The starting design is a nanobody that meets a DUF4412 domain-containing protein from Weeksellaceae with all three CDRs and part of its framework.

Target sequence: MKNIFLLLTFILGFTSYAQKVELENFQLTSYDINSSDKIEFSSYSTIDKNGMLNVYINGYKTETYYSYQLNDAEIKSINKLGKEDLENFIAKRQLDPNHFYAGNRNYISFQKNGKKKEICFILPLMNSEFSEVLKMLEKTIYSQQNVAKISKFDIDFNKLQIDILKQNQIDNYLPQKQLPPPPMSR

Starting nanobody: QVQLVESGGGLVQPGGSLRLSCAASGFTFSEYRHLFIGWFRQAPGQGLEAVAAIKWFYGTIYYADSVKGRFTISRDNSKNTLYLQMNSLRAEDTAVYYCAAVIYDIDDDDIFYDYWGQGTLVTVSS

Predicted structure:
Amino acid sequence: MKNIFLLLTFILGFTSYAQKVELENFQLTSYDINSSDKIEFSSYSTIDKNGMLNVYINGYKTETYYSYQLNDAEIKSINKLGKEDLENFIAKRQLDPNHFYAGNRNYISFQKNGKKKEICFILPLMNSEFSEVLKMLEKTIYSQQNVAKISKFDIDFNKLQIDILKQNQIDNYLPQKQLPPPPMSR
Amino acid sequence: QVQLVESGGGLVQPGGSLRLSCAASGFTFSEYRHLFIGWFRQAPGQGLEAVAAIKWFYGTIYYADSVKGRFTISRDNSKNTLYLQMNSLRAEDTAVYYCAAVIYDIDDDDIFYDYWGQGTLVTVSS
Repeated sequence: MKNIFLLLTFILGFTSYAQKVELENFQLTSYDINSSDKIEFSSYSTIDKNGMLNVYINGYKTETYYSYQLNDAEIKSINKLGKEDLENFIAKRQLDPNHFYAGNRNYISFQKNGKKKEICFILPLMNSEFSEVLKMLEKTIYSQQNVAKISKFDIDFNKLQIDILKQNQIDNYLPQKQLPPPPMSR
Repeated sequence: QVQLVESGGGLVQPGGSLRLSCAASGFTFSEYRHLFIGWFRQAPGQGLEAVAAIKWFYGTIYYADSVKGRFTISRDNSKNTLYLQMNSLRAEDTAVYYCAAVIYDIDDDDIFYDYWGQGTLVTVSS
């Protein structure tokens, strides 16, 4: 009786402190389109329900696989992406005329309440709430601080390419091919 | 103080090769995730033309159509240096070649900064 009562109290206290990821099958892919109009993958990240981030980075002549445990604040931040349809986070559909974007393109997908949500985007076109979440993820993915290197894990790059190309037909306002920036007036 | 310094220009016959270098000082290219760095050229009496560029962190490479298959851009992170290997050179490749770095800062209202080198002359002549 005492031991069962103590166990139930501990279980309830424990669950009140744990933050769970509310987005199922979350992935974030960073990619670009090369000078031959082919998709090149720069990174692929997944987040499980407990906030374990698994990362693949395809850097210049190197490949890295690692994991990072997201803390409760980071998990709470990611859960904000499930509060609205992803299209509602778009702030603008073209860059300002004097601005050039040198970053990668991104593809997010996840399921919430059995419904698949997905978007292709670049950060400068997204609103501040979305951008703060993605800047936190990007910093975590590329800082490589407090990470545990892991064995290579399988990534279905052929399916990713198909999914991105299909989603780009919906998110058709993004640049499809990036040329070298025009010379600045000097 | 930030500097980009080009070297490796010179006189070469058509069909020849040259290798340009762009060494940076005053900053490290790898400290920026959103760095676009490349080569621009200006022929006598012409405007600037983008030749080749690389997104430093990601490794994505861009070439002008006029140089595809003949020029190869590469980098050496440990030497903080960008390279352009120019093969099968033609008279129309004669120009001053500039190294330029463009940093996109998403934290500062999508403003980007640029740095330019002094240029190195490439002359392709028989």

Numbering runs sequentially along each chain, rather than by an antibody scheme. CDR2 lies against the target strands carrying Asp32 and Ser42, CDR1 and CDR3 reach the helical stretch from Lys135 to Tyr142, and the framework covers target Pro182 and Pro183. All structures and effects here are computed predictions, with no experiment behind them. Each variant is built on, and compared with, the best design so far, the incumbent.

K55Q, in CDR2, is predicted to bind worse. Lys55 forms a salt bridge with target Asp32 and hydrogen bonds to the backbone of Ala102 and Gly103. The variant cannot be placed reliably, perhaps because neutral glutamine gives up the charge pairing.

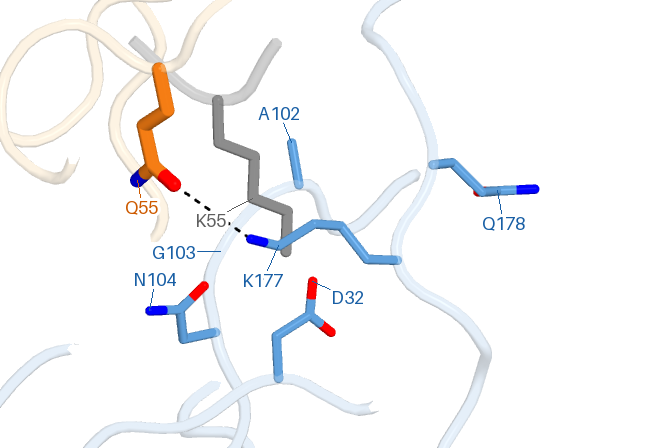
K55Q near target Asp32, Ala102 and Gly103, with the old side chain gray, the new one orange and target residues blue. Only one of the repeated predictions is pictured each time, with dashes for its possible hydrogen bonds; the text counts only contacts that most of the models share.

Y58F, also in CDR2, has a positive predicted effect and becomes the incumbent. The ring keeps its packing on target Ser42 and Tyr142 but loses the Asn104 contact and a hydrogen bond to Glu138. Binder Lys55 now bonds to target Asn104. The site seems to need the ring more than its hydroxyl, which is costly to strip of water.

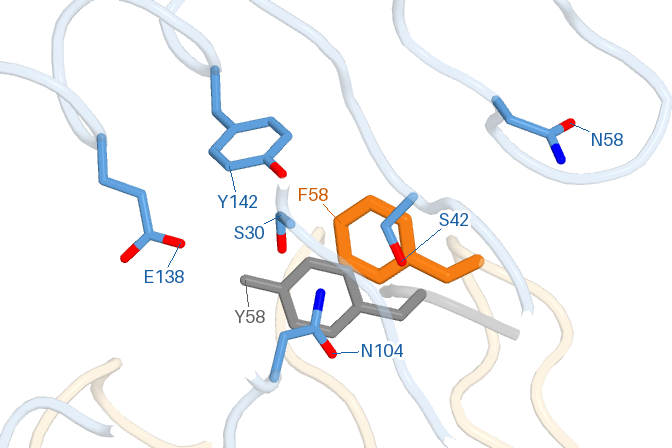
Y58F with target Ser42, Asn104, Glu138 and Tyr142.

K55L/F58L is predicted to bind far worse, and no dependable pose emerges. Leucine can reproduce neither Lys55's bonds to target Asp32 and Asn104 nor Phe58's flat surface against target Ser42 and Tyr142, so both replacements may contribute.

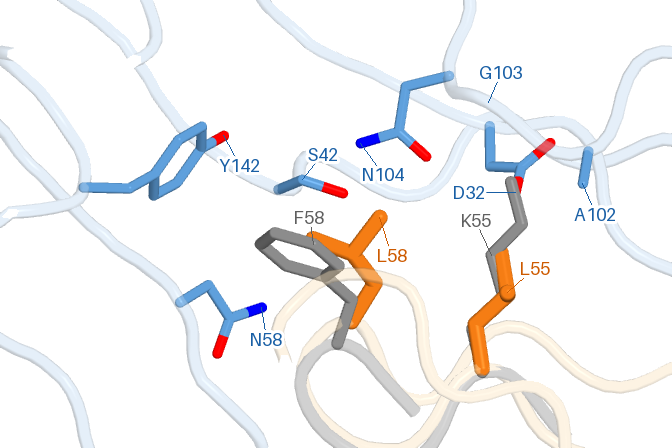
K55L/F58L laid onto the earlier design's pose, near target Asp32, Ser42 and Tyr142.

F58L alone has a negative predicted effect. Leu58 retains target Ser42 and touches Asn104, but lets go of Tyr142. Although binder Phe57 picks up that contact, the smaller aliphatic side chain apparently fills the site less well.

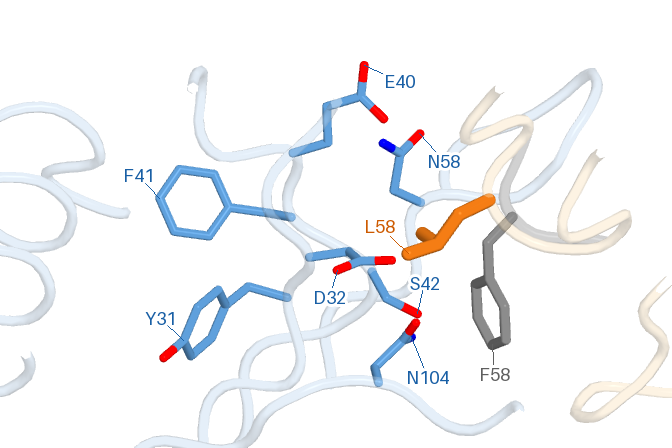
F58L beside target Ser42, Asn58 and Asn104.

For F57S/F58Q/Y113I, the predicted effect is strongly negative. Three rings go at once: Phe57 from target Ile57 and Gly59, Phe58 from target Ser42 and Tyr142, and CDR3's Tyr113 from target Pro183. Lost packing is a plausible cause, but the new pose is too uncertain to interpret.

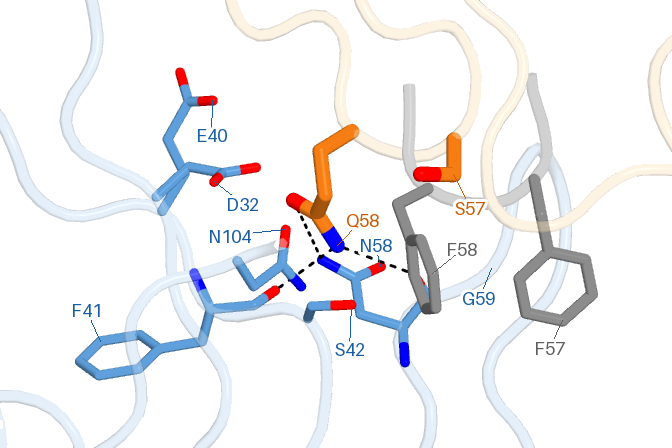
F57S/F58Q near target Ser42, Asn58 and Gly59.

R33V/F36R/Y113T is predicted to bind better, and all three replacements carry forward. The pose shifts. In CDR1, Val33 still rests on target Tyr142, without arginine's hydrogen bond to its backbone. Position 36 trades packing on target Ala102 and Pro180 for a salt bridge with Asp32 and hydrogen bonds to the Ala102 and Gly103 backbone. Thr113 leaves target Pro183 and finds no lasting partner. Arginine suits an acid flanked by exposed backbone, though its share of the gain is not isolated.

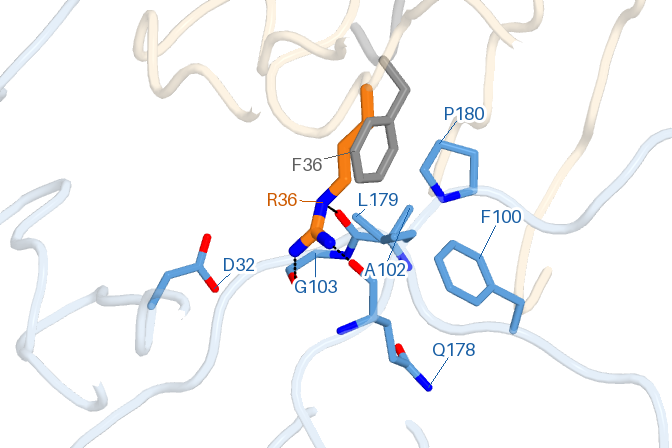
F36R among target Asp32, Ala102, Gly103 and Pro180.

V33Y is predicted to bind far worse. Tyr33 keeps target Tyr142 and adds packing and a hydrogen bond with Gln144, while neighbouring binder His34 loses target Gly103 and Glu138. The bulkier ring may disturb CDR1, but the contacts do not readily explain so large a drop.

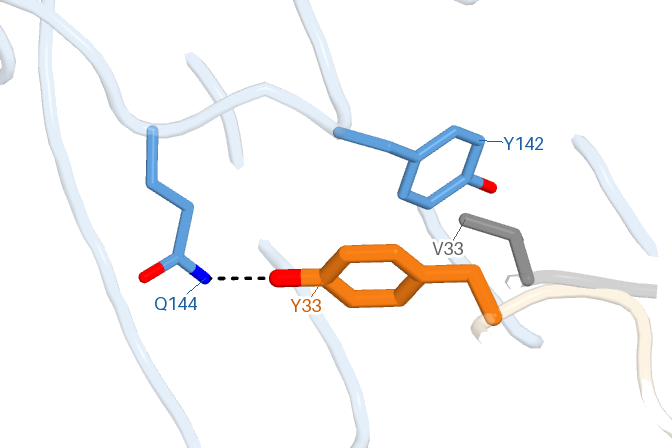
V33Y beside target Tyr142 and Gln144.

G59R, in CDR2, leaves predicted binding essentially unchanged, so the incumbent stays. Glycine only grazes target Tyr60, whereas arginine hydrogen bonds to target Asn58 and the Gly59 backbone and pairs with Glu63. These gains may be cancelled by lost packing from binder Ile54 and Phe57.

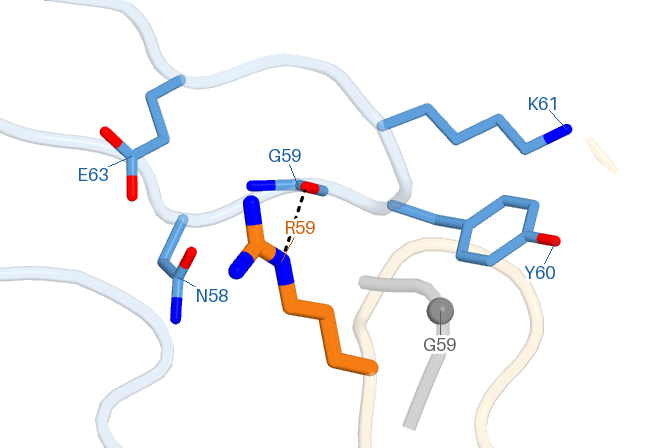
G59R with target Asn58, Gly59, Tyr60 and Glu63.

R36Y/F58W/I111S has a large negative predicted effect. Tyr36 lies against target Ala102 and Pro180, giving up arginine's salt bridge and backbone bonds. Trp58 contacts target Ser42, Ile57 and Tyr142 but lacks the backbone hydrogen bond that Phe58 makes to target Tyr60. Binder position 111 has no stable contact either way. The missing polar bonds are plausible causes, though the replacements cannot be separated.

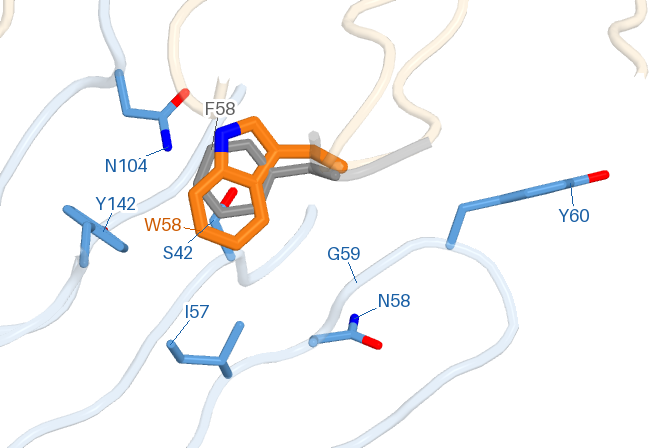
F58W with target Ser42, Ile57, Tyr60 and Tyr142.

F112S/T113Y, in CDR3, is predicted to bind better and takes over as the incumbent. Phe112 leans on target His99 and Phe100, while Ser112 fits along target Phe100, Tyr101 and Ala102, hydrogen bonding to the backbone of the first and last. The restored Tyr113 only brushes target Phe100. A small polar residue probably lets CDR3 settle closer to this loop, although serine is not tried alone.

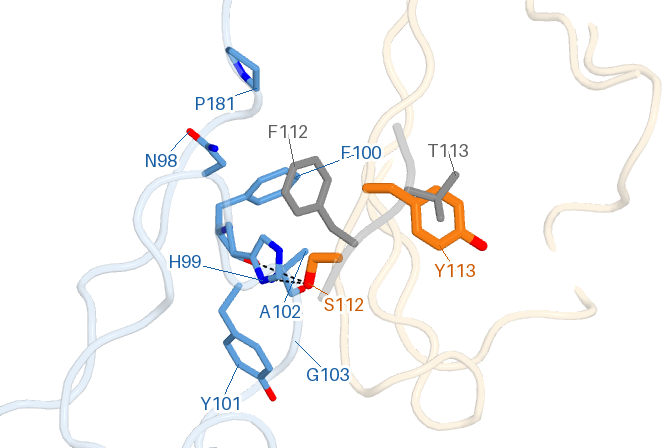
F112S/T113Y along target His99, Phe100, Tyr101 and Ala102.

With F58N/G59Y, the predicted effect is negative. Asn58 keeps the backbone bond to target Tyr60 and adds hydrogen bonds to the target's Ser42 and Asn58, but loses packing on Ile57 and Tyr142. Tyr59 reaches target Asp32, Glu40 and Phe41, and the pose moves. The added polar contacts seem not to repay the lost hydrophobic packing.

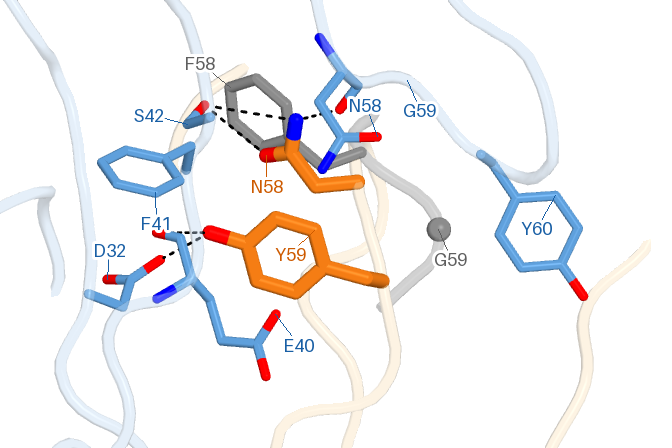
F58N/G59Y near target Asp32, Glu40, Ser42 and Tyr60.

F58T/V102I/S112D is predicted to bind far worse. In a shifted pose, Thr58 retains only target Ser42, and CDR3's Ile102 loses target Pro180. Asp112 keeps a bond to the target's Ala102 backbone but none of serine's packing. Contacts thin out at all three positions, so none can be singled out.

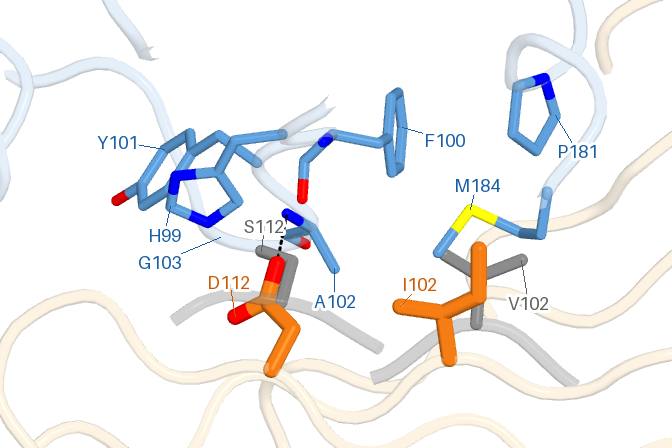
V102I/S112D beside target Phe100, Tyr101 and Ala102.

For V33L/W56Q/F58H, predicted binding is much worse, with no trustworthy pose. In the incumbent, Val33 touches target Tyr142, Trp56 skims target Tyr60, and Phe58 sits against target Ser42, Ile57 and Tyr142. A more polar histidine may suit that last site poorly, but the other replacements could matter too.

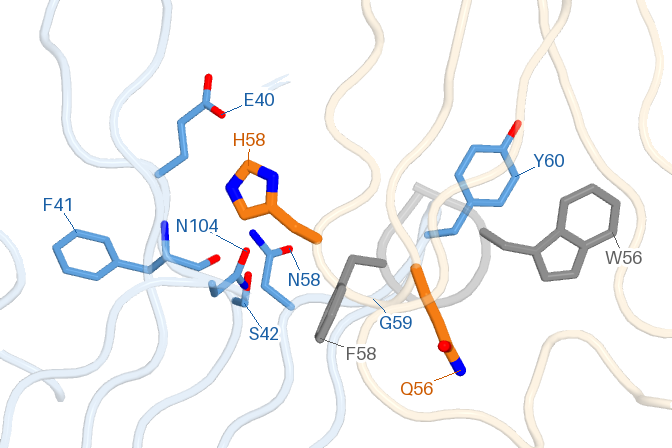
W56Q/F58H near target Ser42, Asn58 and Tyr60.

The predicted effect of R36F/F58T is strongly negative. In the incumbent, Arg36 now lies along target Lys177 and hydrogen bonds to the Gln178 backbone, whereas Phe36 hardly reaches target Ala102 and Pro180. Thr58 again keeps only target Ser42, losing Ile57, Tyr142 and the Tyr60 backbone bond. Two separate patches appear to loosen together.

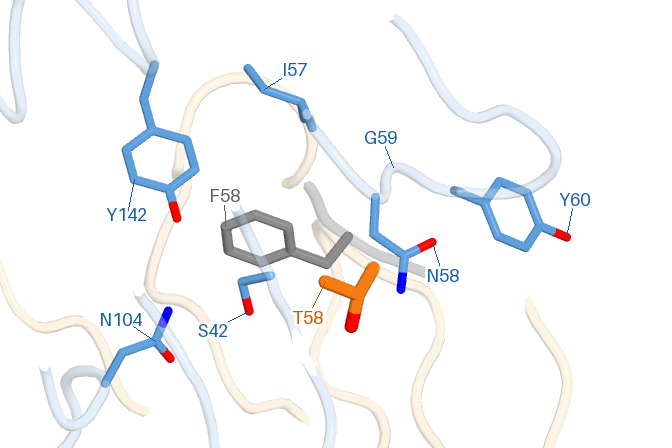
F58T with target Ser42, Ile57, Tyr60 and Tyr142.

Y104I, in CDR3, is predicted to bind far worse. Tyr104 spans target Tyr101, Ala102, Gly103 and Pro124, while isoleucine reaches only Ala102. The pose changes, and CDR2 loses contacts with target Tyr60 and Tyr142, suggesting that the broad ring helps position the whole nanobody.

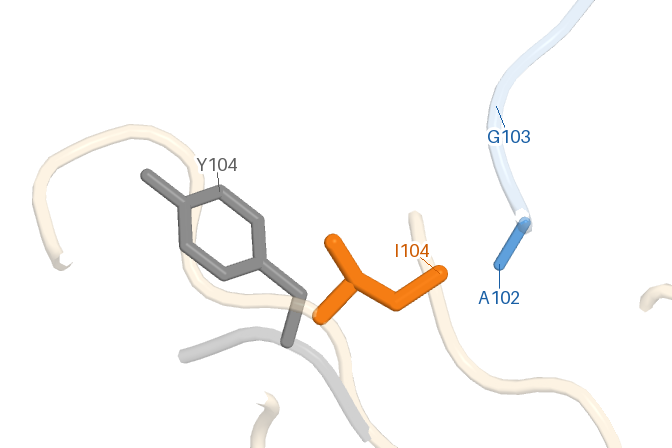
Y104I by target Ala102 and Gly103, with the old binder laid onto the new pose.

R36Q has a negative predicted effect. Glutamine loses arginine's contacts with target Lys177 and Gln178 and makes only glancing contact with Ala102 and Pro180. Binder Ser112 also loses some packing. Polarity alone seems insufficient here without arginine's reach or charge.

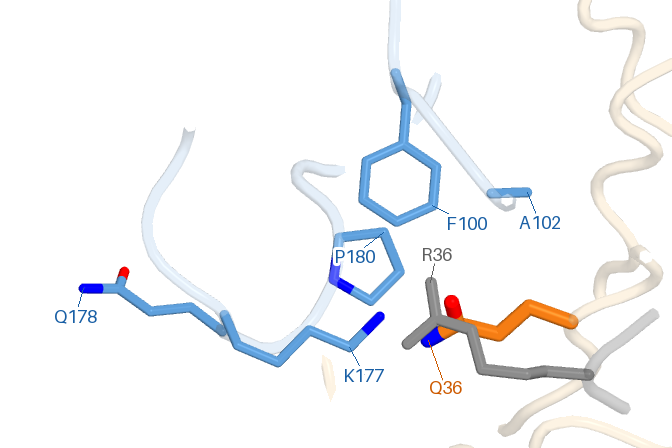
R36Q among target Ala102, Lys177, Gln178 and Pro180.

The best design overall carries R33V/F36R/Y58F/F112S, with position 113 back at its original tyrosine. It is predicted to bind far better than the start, and its interface is modelled with confidence.

Final nanobody: QVQLVESGGGLVQPGGSLRLSCAASGFTFSEYVHLRIGWFRQAPGQGLEAVAAIKWFFGTIYYADSVKGRFTISRDNSKNTLYLQMNSLRAEDTAVYYCAAVIYDIDDDDISYDYWGQGTLVTVSS

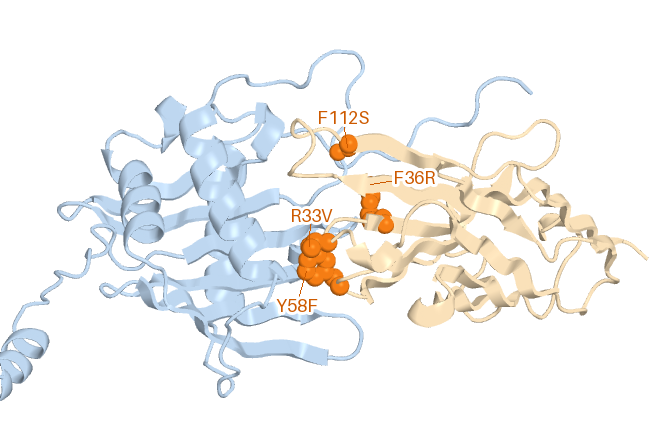
The final complex, with the target pale blue, the binder pale orange and side chains that differ from the start as orange spheres.

Against this target, the predictions favor two aromatic anchors: Phe58 against target Ser42, Ile57 and Tyr142, and Tyr104 across the target's Tyr101 to Gly103 loop and Pro124. They also favor long, basic side chains at binder positions 55 and 36, with lysine pairing with target Asp32 and arginine reaching the target backbone. Compact valine is preferred to tyrosine at 33, and a small hydrogen-bonding serine appears to suit 112, though that evidence comes from combined replacements. Around these, CDR3 aspartates pair with target Lys135 and Lys139, and hydrophobic framework residues cover the target's proline-rich tail, contacts no variant probes directly.

The predictions argue against neutralizing binder position 55, shortening 36, putting a bulky ring at 33, or exchanging the rings at 58 and 104 for smaller side chains. Extra hydrogen bonds at 33, 58 or 59 bring no predicted gain when existing packing is lost along the way.